The target is acyl-CoA-binding protein from Gammaproteobacteria.

Target sequence: MDELTLAFERSQQEVKQLPSRPSNDQLLSLYGLFKQATQGDVTGSAPSVFKMAEHAKYQAWKALIGTDSEECKQRYVELVQSLVRQQG

Starting minibinder sequence: SRFIEQDRRIIMEALKNADENPQDSYIQIALIASERMDILHKEGYSPEERKELLELAEEVLRELREKRKRRGSSKDAEMAIAAFEELKAELEQ

All structures and effects on binding described here are computed predictions, not laboratory measurements.

What does A80L, in the binder's fourth helix, do to the starting design? Predicted affinity is far lower. Ala80 only grazes the target's Met52, and with leucine there the binder cannot be placed reliably. The larger side chain may disturb packing within the binder.

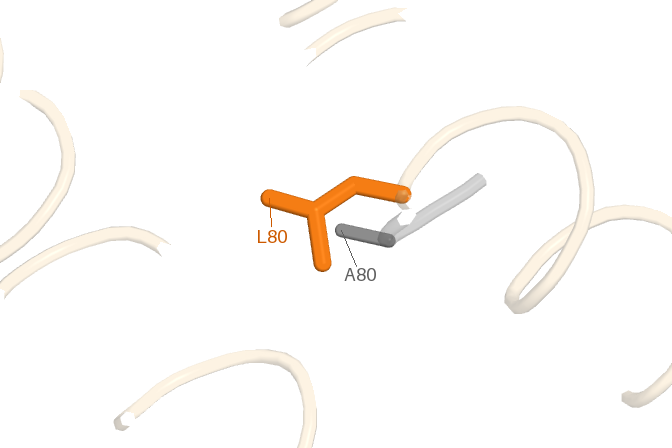
A80L is shown with the old side chain gray and the new one orange; target residues, blue in close-ups, are too distant to appear here. These views use one predicted model apiece and draw its polar contacts as dashes; the discussion ignores those that don't recur across predictions.

How does D38E, in the second helix, compare with the start? It gives lower predicted affinity. Asp38 forms a salt bridge with the target's Lys57, whereas Glu38 hardly meets that lysine. The binder's Ser34 also loses its hydrogen bond to target Glu54. A new hydrogen bond from binder Asp24 to target Asn24 and packing of binder Asp76 against target Met52 do not compensate. Since the charge is unchanged, side-chain length appears to matter.

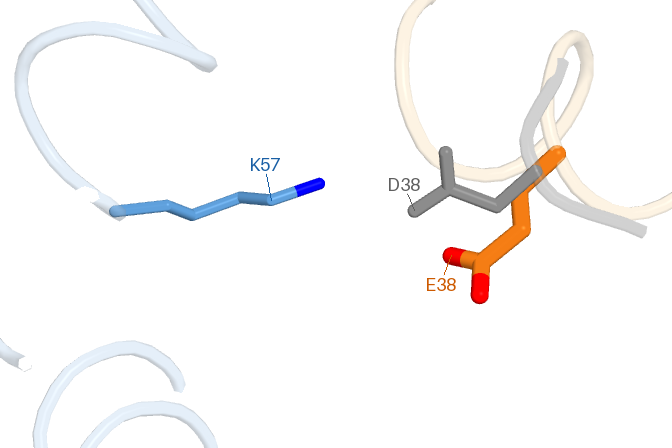
D38E is shown beside the target's Lys57.

What happens with D38N at the same position? Predicted affinity is much lower than for the start. Asparagine is about the size of aspartate but lacks the charge for a salt bridge with target Lys57, and no dependable complex emerges. Together with the previous round, this suggests that the position needs both a short side chain and a negative charge.

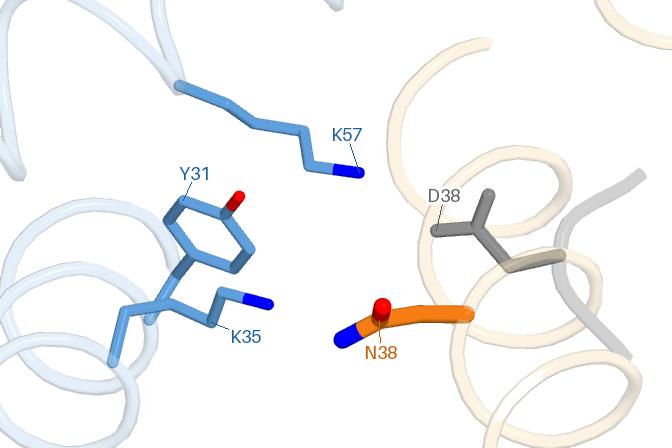
D38N is shown with the target's Tyr31, Lys35 and Lys57.

How does the design respond to I27A in the second helix? Its predicted affinity is far lower. Ile27 rests against the target's Met52, while the alanine variant has no clear binding position. A lone methyl group probably cannot cover the methionine as a larger hydrophobic side chain does.

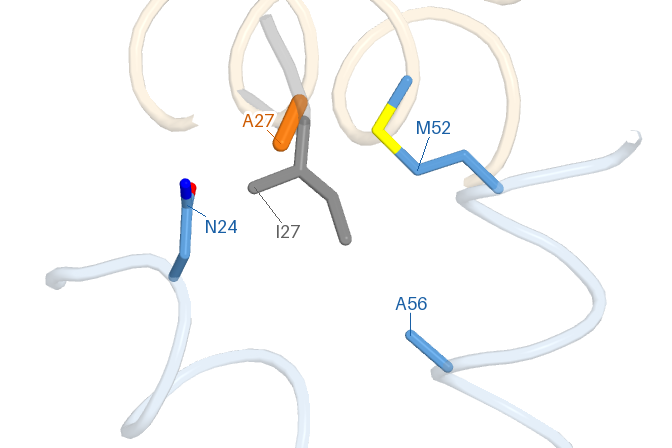
I27A appears with target residues Asn24, Met52 and Ala56.

What follows from D76F in the fourth helix? Predicted affinity is higher, and this becomes the best design so far. Both aspartate and phenylalanine only brush the target's Met52, but the binder's Ala82 now packs against target Phe50. Replacing a charge with an aromatic ring may help this helix settle on the hydrophobic patch. Later rounds carry Phe76.

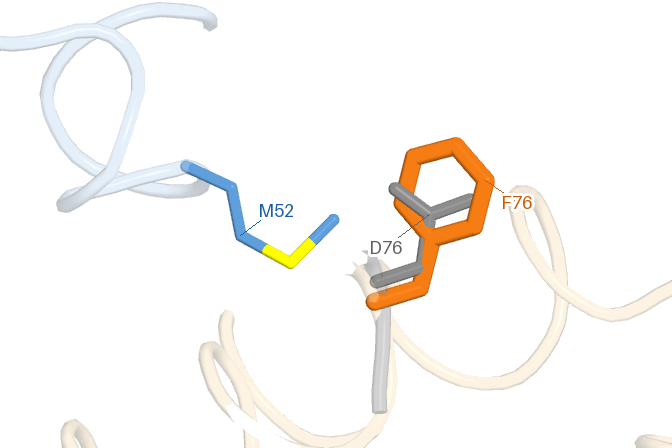
D76F is shown near the target's Met52.

With Phe76 in place, what does S34F do in the second helix? It leaves predicted affinity far lower. In the starting complex, Ser34 hydrogen-bonds to the target's Glu54 and Lys57; with phenylalanine, the binder's placement is uncertain. The ring cannot make those bonds and is probably too bulky for this charged spot.

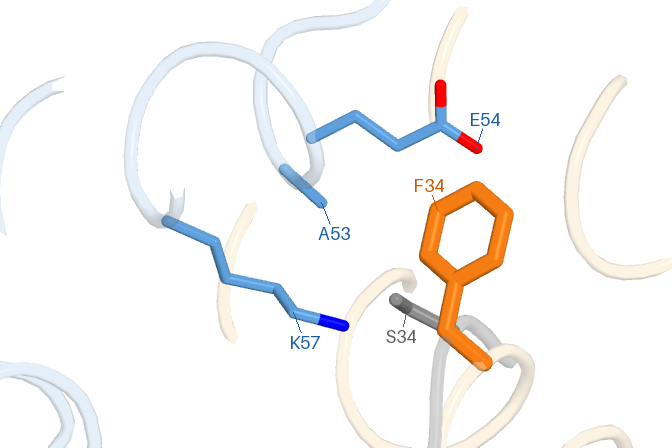
S34F is drawn with the target's Ala53, Glu54 and Lys57.

What is the effect of D24Q, near the start of the second helix? Predicted affinity is much lower than for the best design so far. Binder Asp24 makes a backbone hydrogen bond with target Asn24, which Gln24 scarcely contacts. The binder's Gln6 gains a hydrogen bond to the backbone of target Pro19, hinting that the binder shifts to a less favorable position.

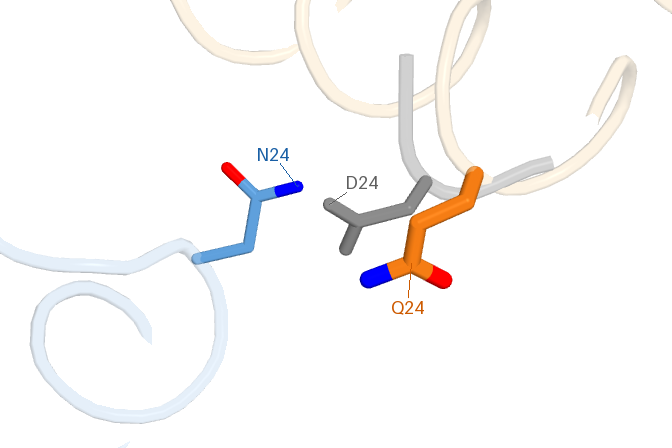
D24Q is shown beside the target's Asn24.

How do L31G in the second helix and M79L in the fourth fare together? The pair has far lower predicted affinity. Leu31 lies against the target's Asn24, Ala53 and Lys57, and Met79 against its Phe50 and Met52, but the variant yields no trustworthy complex. Glycine removes a side chain and tends to loosen helices, while leucine is less adaptable than methionine. Either substitution could be responsible.

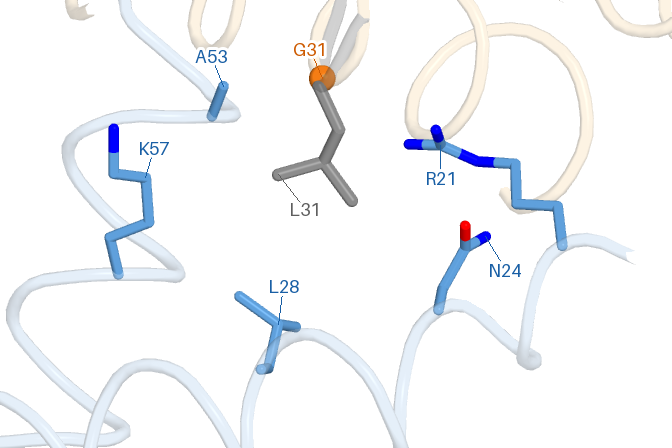
L31G, with the variant laid onto the earlier design's pose, is shown with target Arg21, Asn24, Leu28, Ala53 and Lys57.

What about D24G in the second helix? Predicted affinity comes out far lower. Gly24 keeps the backbone hydrogen bond to target Asn24, so the contacts do not explain the result. Since glutamine also fares poorly, the aspartate side chain itself may matter, perhaps by stabilizing the beginning of the helix, where negative charge is often favorable.

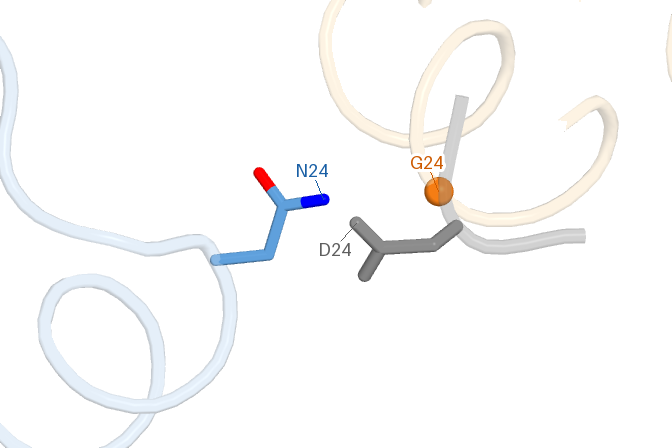
D24G appears next to the target's Asn24.

What does L31D do on its own? It makes predicted affinity far lower. Leucine's packing against target Asn24, Ala53 and Lys57 gives way to an unresolved binding arrangement. Although a lysine is nearby, this site seems to need nonpolar bulk, and burying an aspartate would carry the cost of stripping away its water.

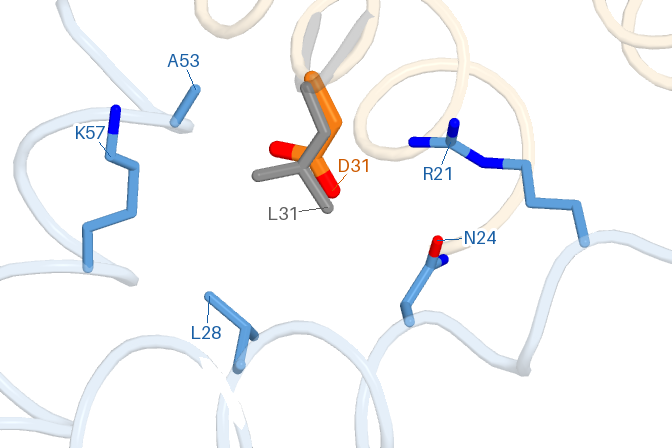
L31D, overlaid on the earlier design's pose, is shown among target Arg21, Asn24, Leu28, Ala53 and Lys57.

How does the second helix take Y26E together with E35L? Predicted affinity is much lower. Tyr26 only skims the target's Met52, while Glu35 forms a salt bridge with its Arg21; after both substitutions, the binder has no reliable placement. Losing the salt bridge is a plausible cause, but this round cannot separate it from the loss of the tyrosine.

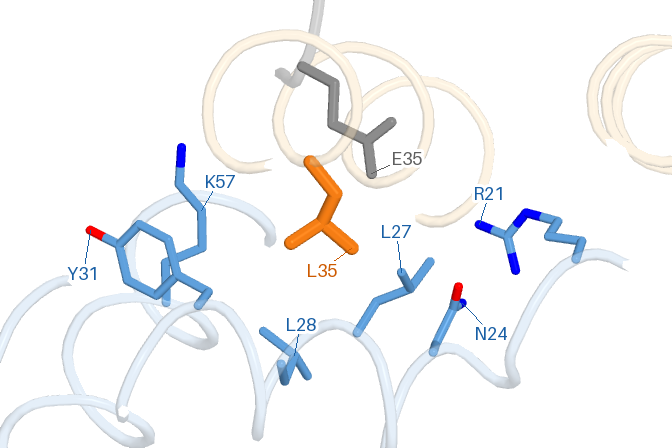
E35L is shown with the target's Arg21, Asn24, Leu27, Leu28, Tyr31 and Lys57.

Where does D38Y leave the design? Its predicted affinity is far lower than that of the best design so far. Tyrosine cannot reproduce the salt bridge from Asp38 to target Lys57, and the modelled complex becomes uncertain. This fits the preference for a short, acidic side chain inferred from glutamate and asparagine.

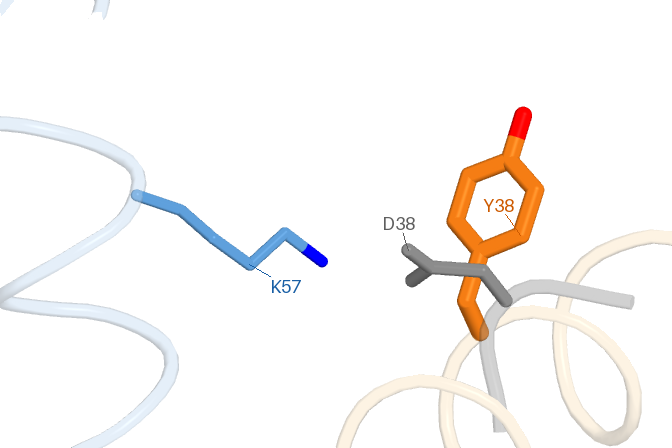
D38Y is drawn beside the target's Lys57.

What comes of I32N in the second helix? The result is far lower predicted affinity. Ile32 leans on the target's Arg21, whereas the asparagine variant finds no convincing fit. Arginine has a hydrocarbon stretch beneath its charged tip, and isoleucine probably suits that surface better than a small polar amide does.

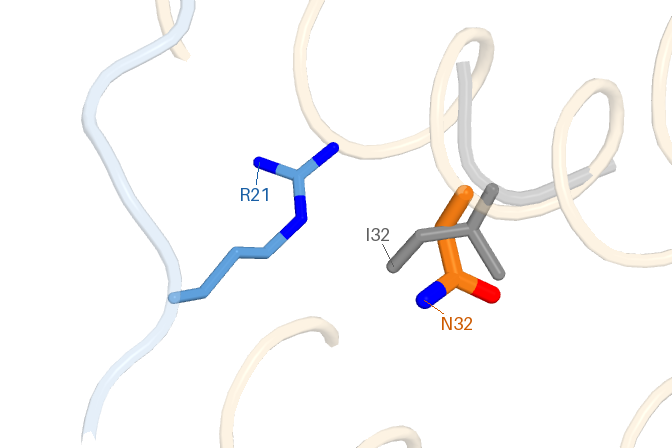
I32N is shown with the target's Arg21.

What happens when A30F in the second helix accompanies M79I in the fourth? Predicted affinity is much lower. Ala30 sits against target Met52, and Met79 contacts both that residue and target Phe50. With the two substitutions, no binding position is well supported. Phenylalanine may crowd the patch, or branched isoleucine may fit it poorly; their effects cannot be told apart here.

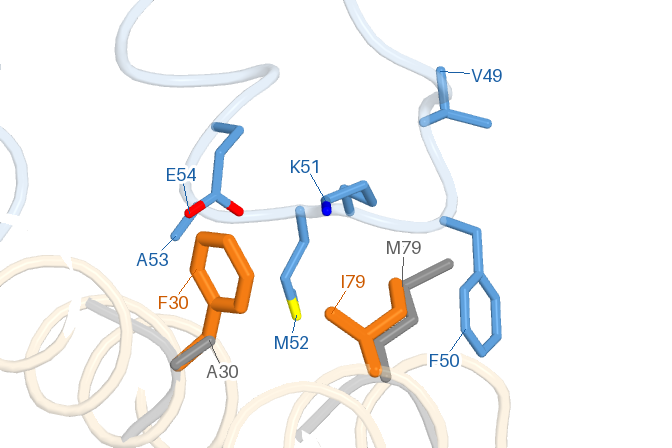
M79I and A30F, laid onto the earlier design's pose, appear with target Val49, Phe50, Lys51, Met52, Ala53 and Glu54.

How does L31V compare with the best design so far? It has far lower predicted affinity. Leu31 reaches target Asn24, Ala53 and Lys57, but the valine variant cannot be positioned with confidence. Being hydrophobic is apparently not enough. Like aspartate and glycine, valine offers less nonpolar reach than leucine and is less at home in a helix.

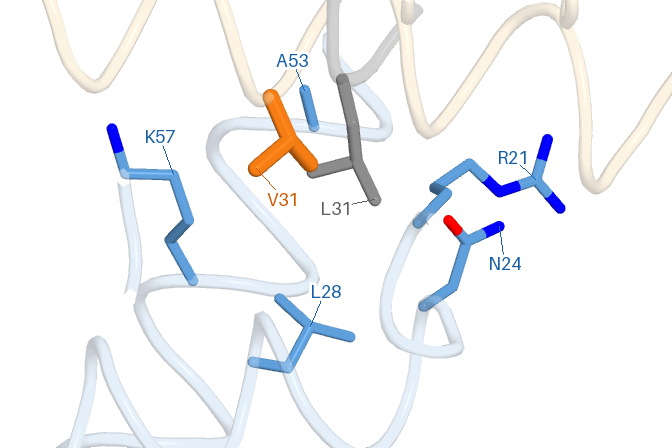
L31V is shown among the target's Arg21, Asn24, Leu28, Ala53 and Lys57.

What does Q23K do at the beginning of the second helix? Predicted affinity is higher, so Lys23 joins Phe76 in the best design so far. Gln23 has only a glancing contact with target Met52, and Lys23 makes no consistent contact with the target. The contacts therefore leave this gain unexplained.

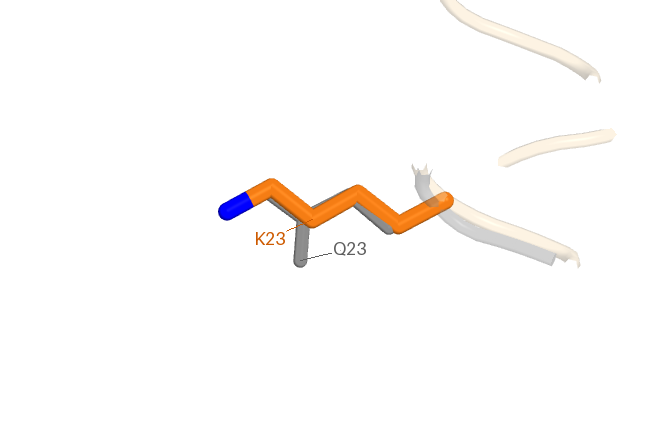
Q23K is shown with no target residue near enough to be drawn.

On that background, what is the effect of I32K? Predicted affinity is far lower. Where isoleucine packs against the target's Arg21, lysine brings a positive charge close to the arginine's own. Repulsion is a likely contributor, and both this result and the asparagine round point to a nonpolar side chain here.

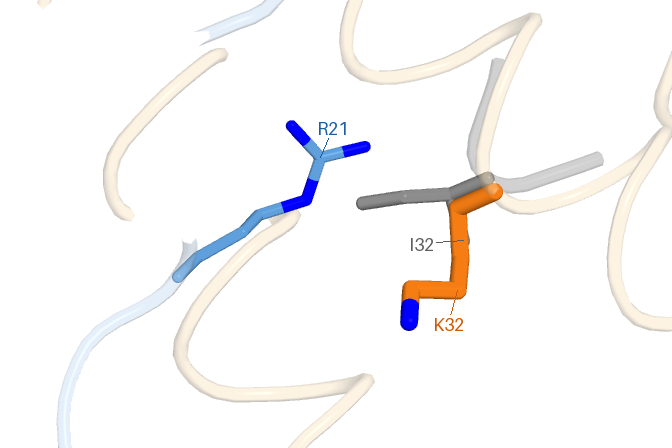
I32K appears beside the target's Arg21.

How do F3K in the first helix and I27L in the second fare together? They give higher predicted affinity, and both are kept. Phe3 has no lasting contact with the target, whereas Lys3 hydrogen-bonds to the backbone of target Lys16. Leu27 retains isoleucine's contact with target Met52 and also reaches target Asn24. Nearby, binder Asp24 gains a hydrogen bond to that asparagine, and binder Leu31 now meets target Leu28. The second helix seems to sit more snugly, though neither substitution can be credited alone.

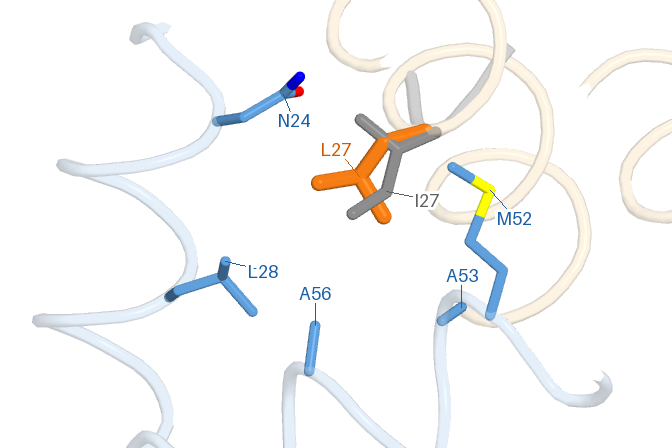
I27L is shown with the target's Asn24, Leu28, Met52, Ala53 and Ala56.

The best design overall carries F3K, Q23K, I27L and D76F. Its predicted affinity is far higher than that of the start, and its interface is modelled with confidence.

Final sequence: SRKIEQDRRIIMEALKNADENPKDSYLQIALIASERMDILHKEGYSPEERKELLELAEEVLRELREKRKRRGSSKFAEMAIAAFEELKAELEQ

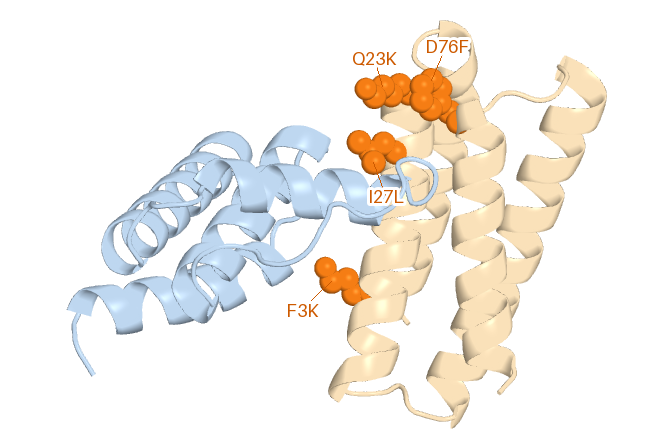
The whole final complex shows the target in pale blue and the binder in pale orange, with side chains that differ from the start as orange spheres.

For this target, the predictions favor a binder whose second helix provides a closely fitted hydrophobic center. Leu27 covers target Asn24 and Met52, Leu31 spans target Asn24, Leu28, Ala53 and Lys57, and Ile32 lies against target Arg21. Polar binder residues surround this center: Asp24 hydrogen-bonds to target Asn24, Glu35 pairs with target Arg21, and small Ser34 and short, acidic Asp38 both engage target Lys57.

On the fourth helix, the favored design offers a largely nonpolar face, with Phe76, Met79 and Ala82 on the patch formed by target Phe50 and Met52. Binder Glu78 also rests against that phenylalanine, and binder Glu86 forms a salt bridge with target Lys51. From the first helix, Ile10 meets target Arg21 and Lys3 reaches the backbone of target Lys16.

The predictions argue against shrinking binder positions 27 or 31, adding bulk at 34 or 80, and replacing the aspartates at 24 or 38. They also disfavor a negative charge at 31 and a polar or positive side chain at 32. Even conservative substitutions such as D38E and L31V lower predicted affinity, so length and shape need matching as carefully as charge.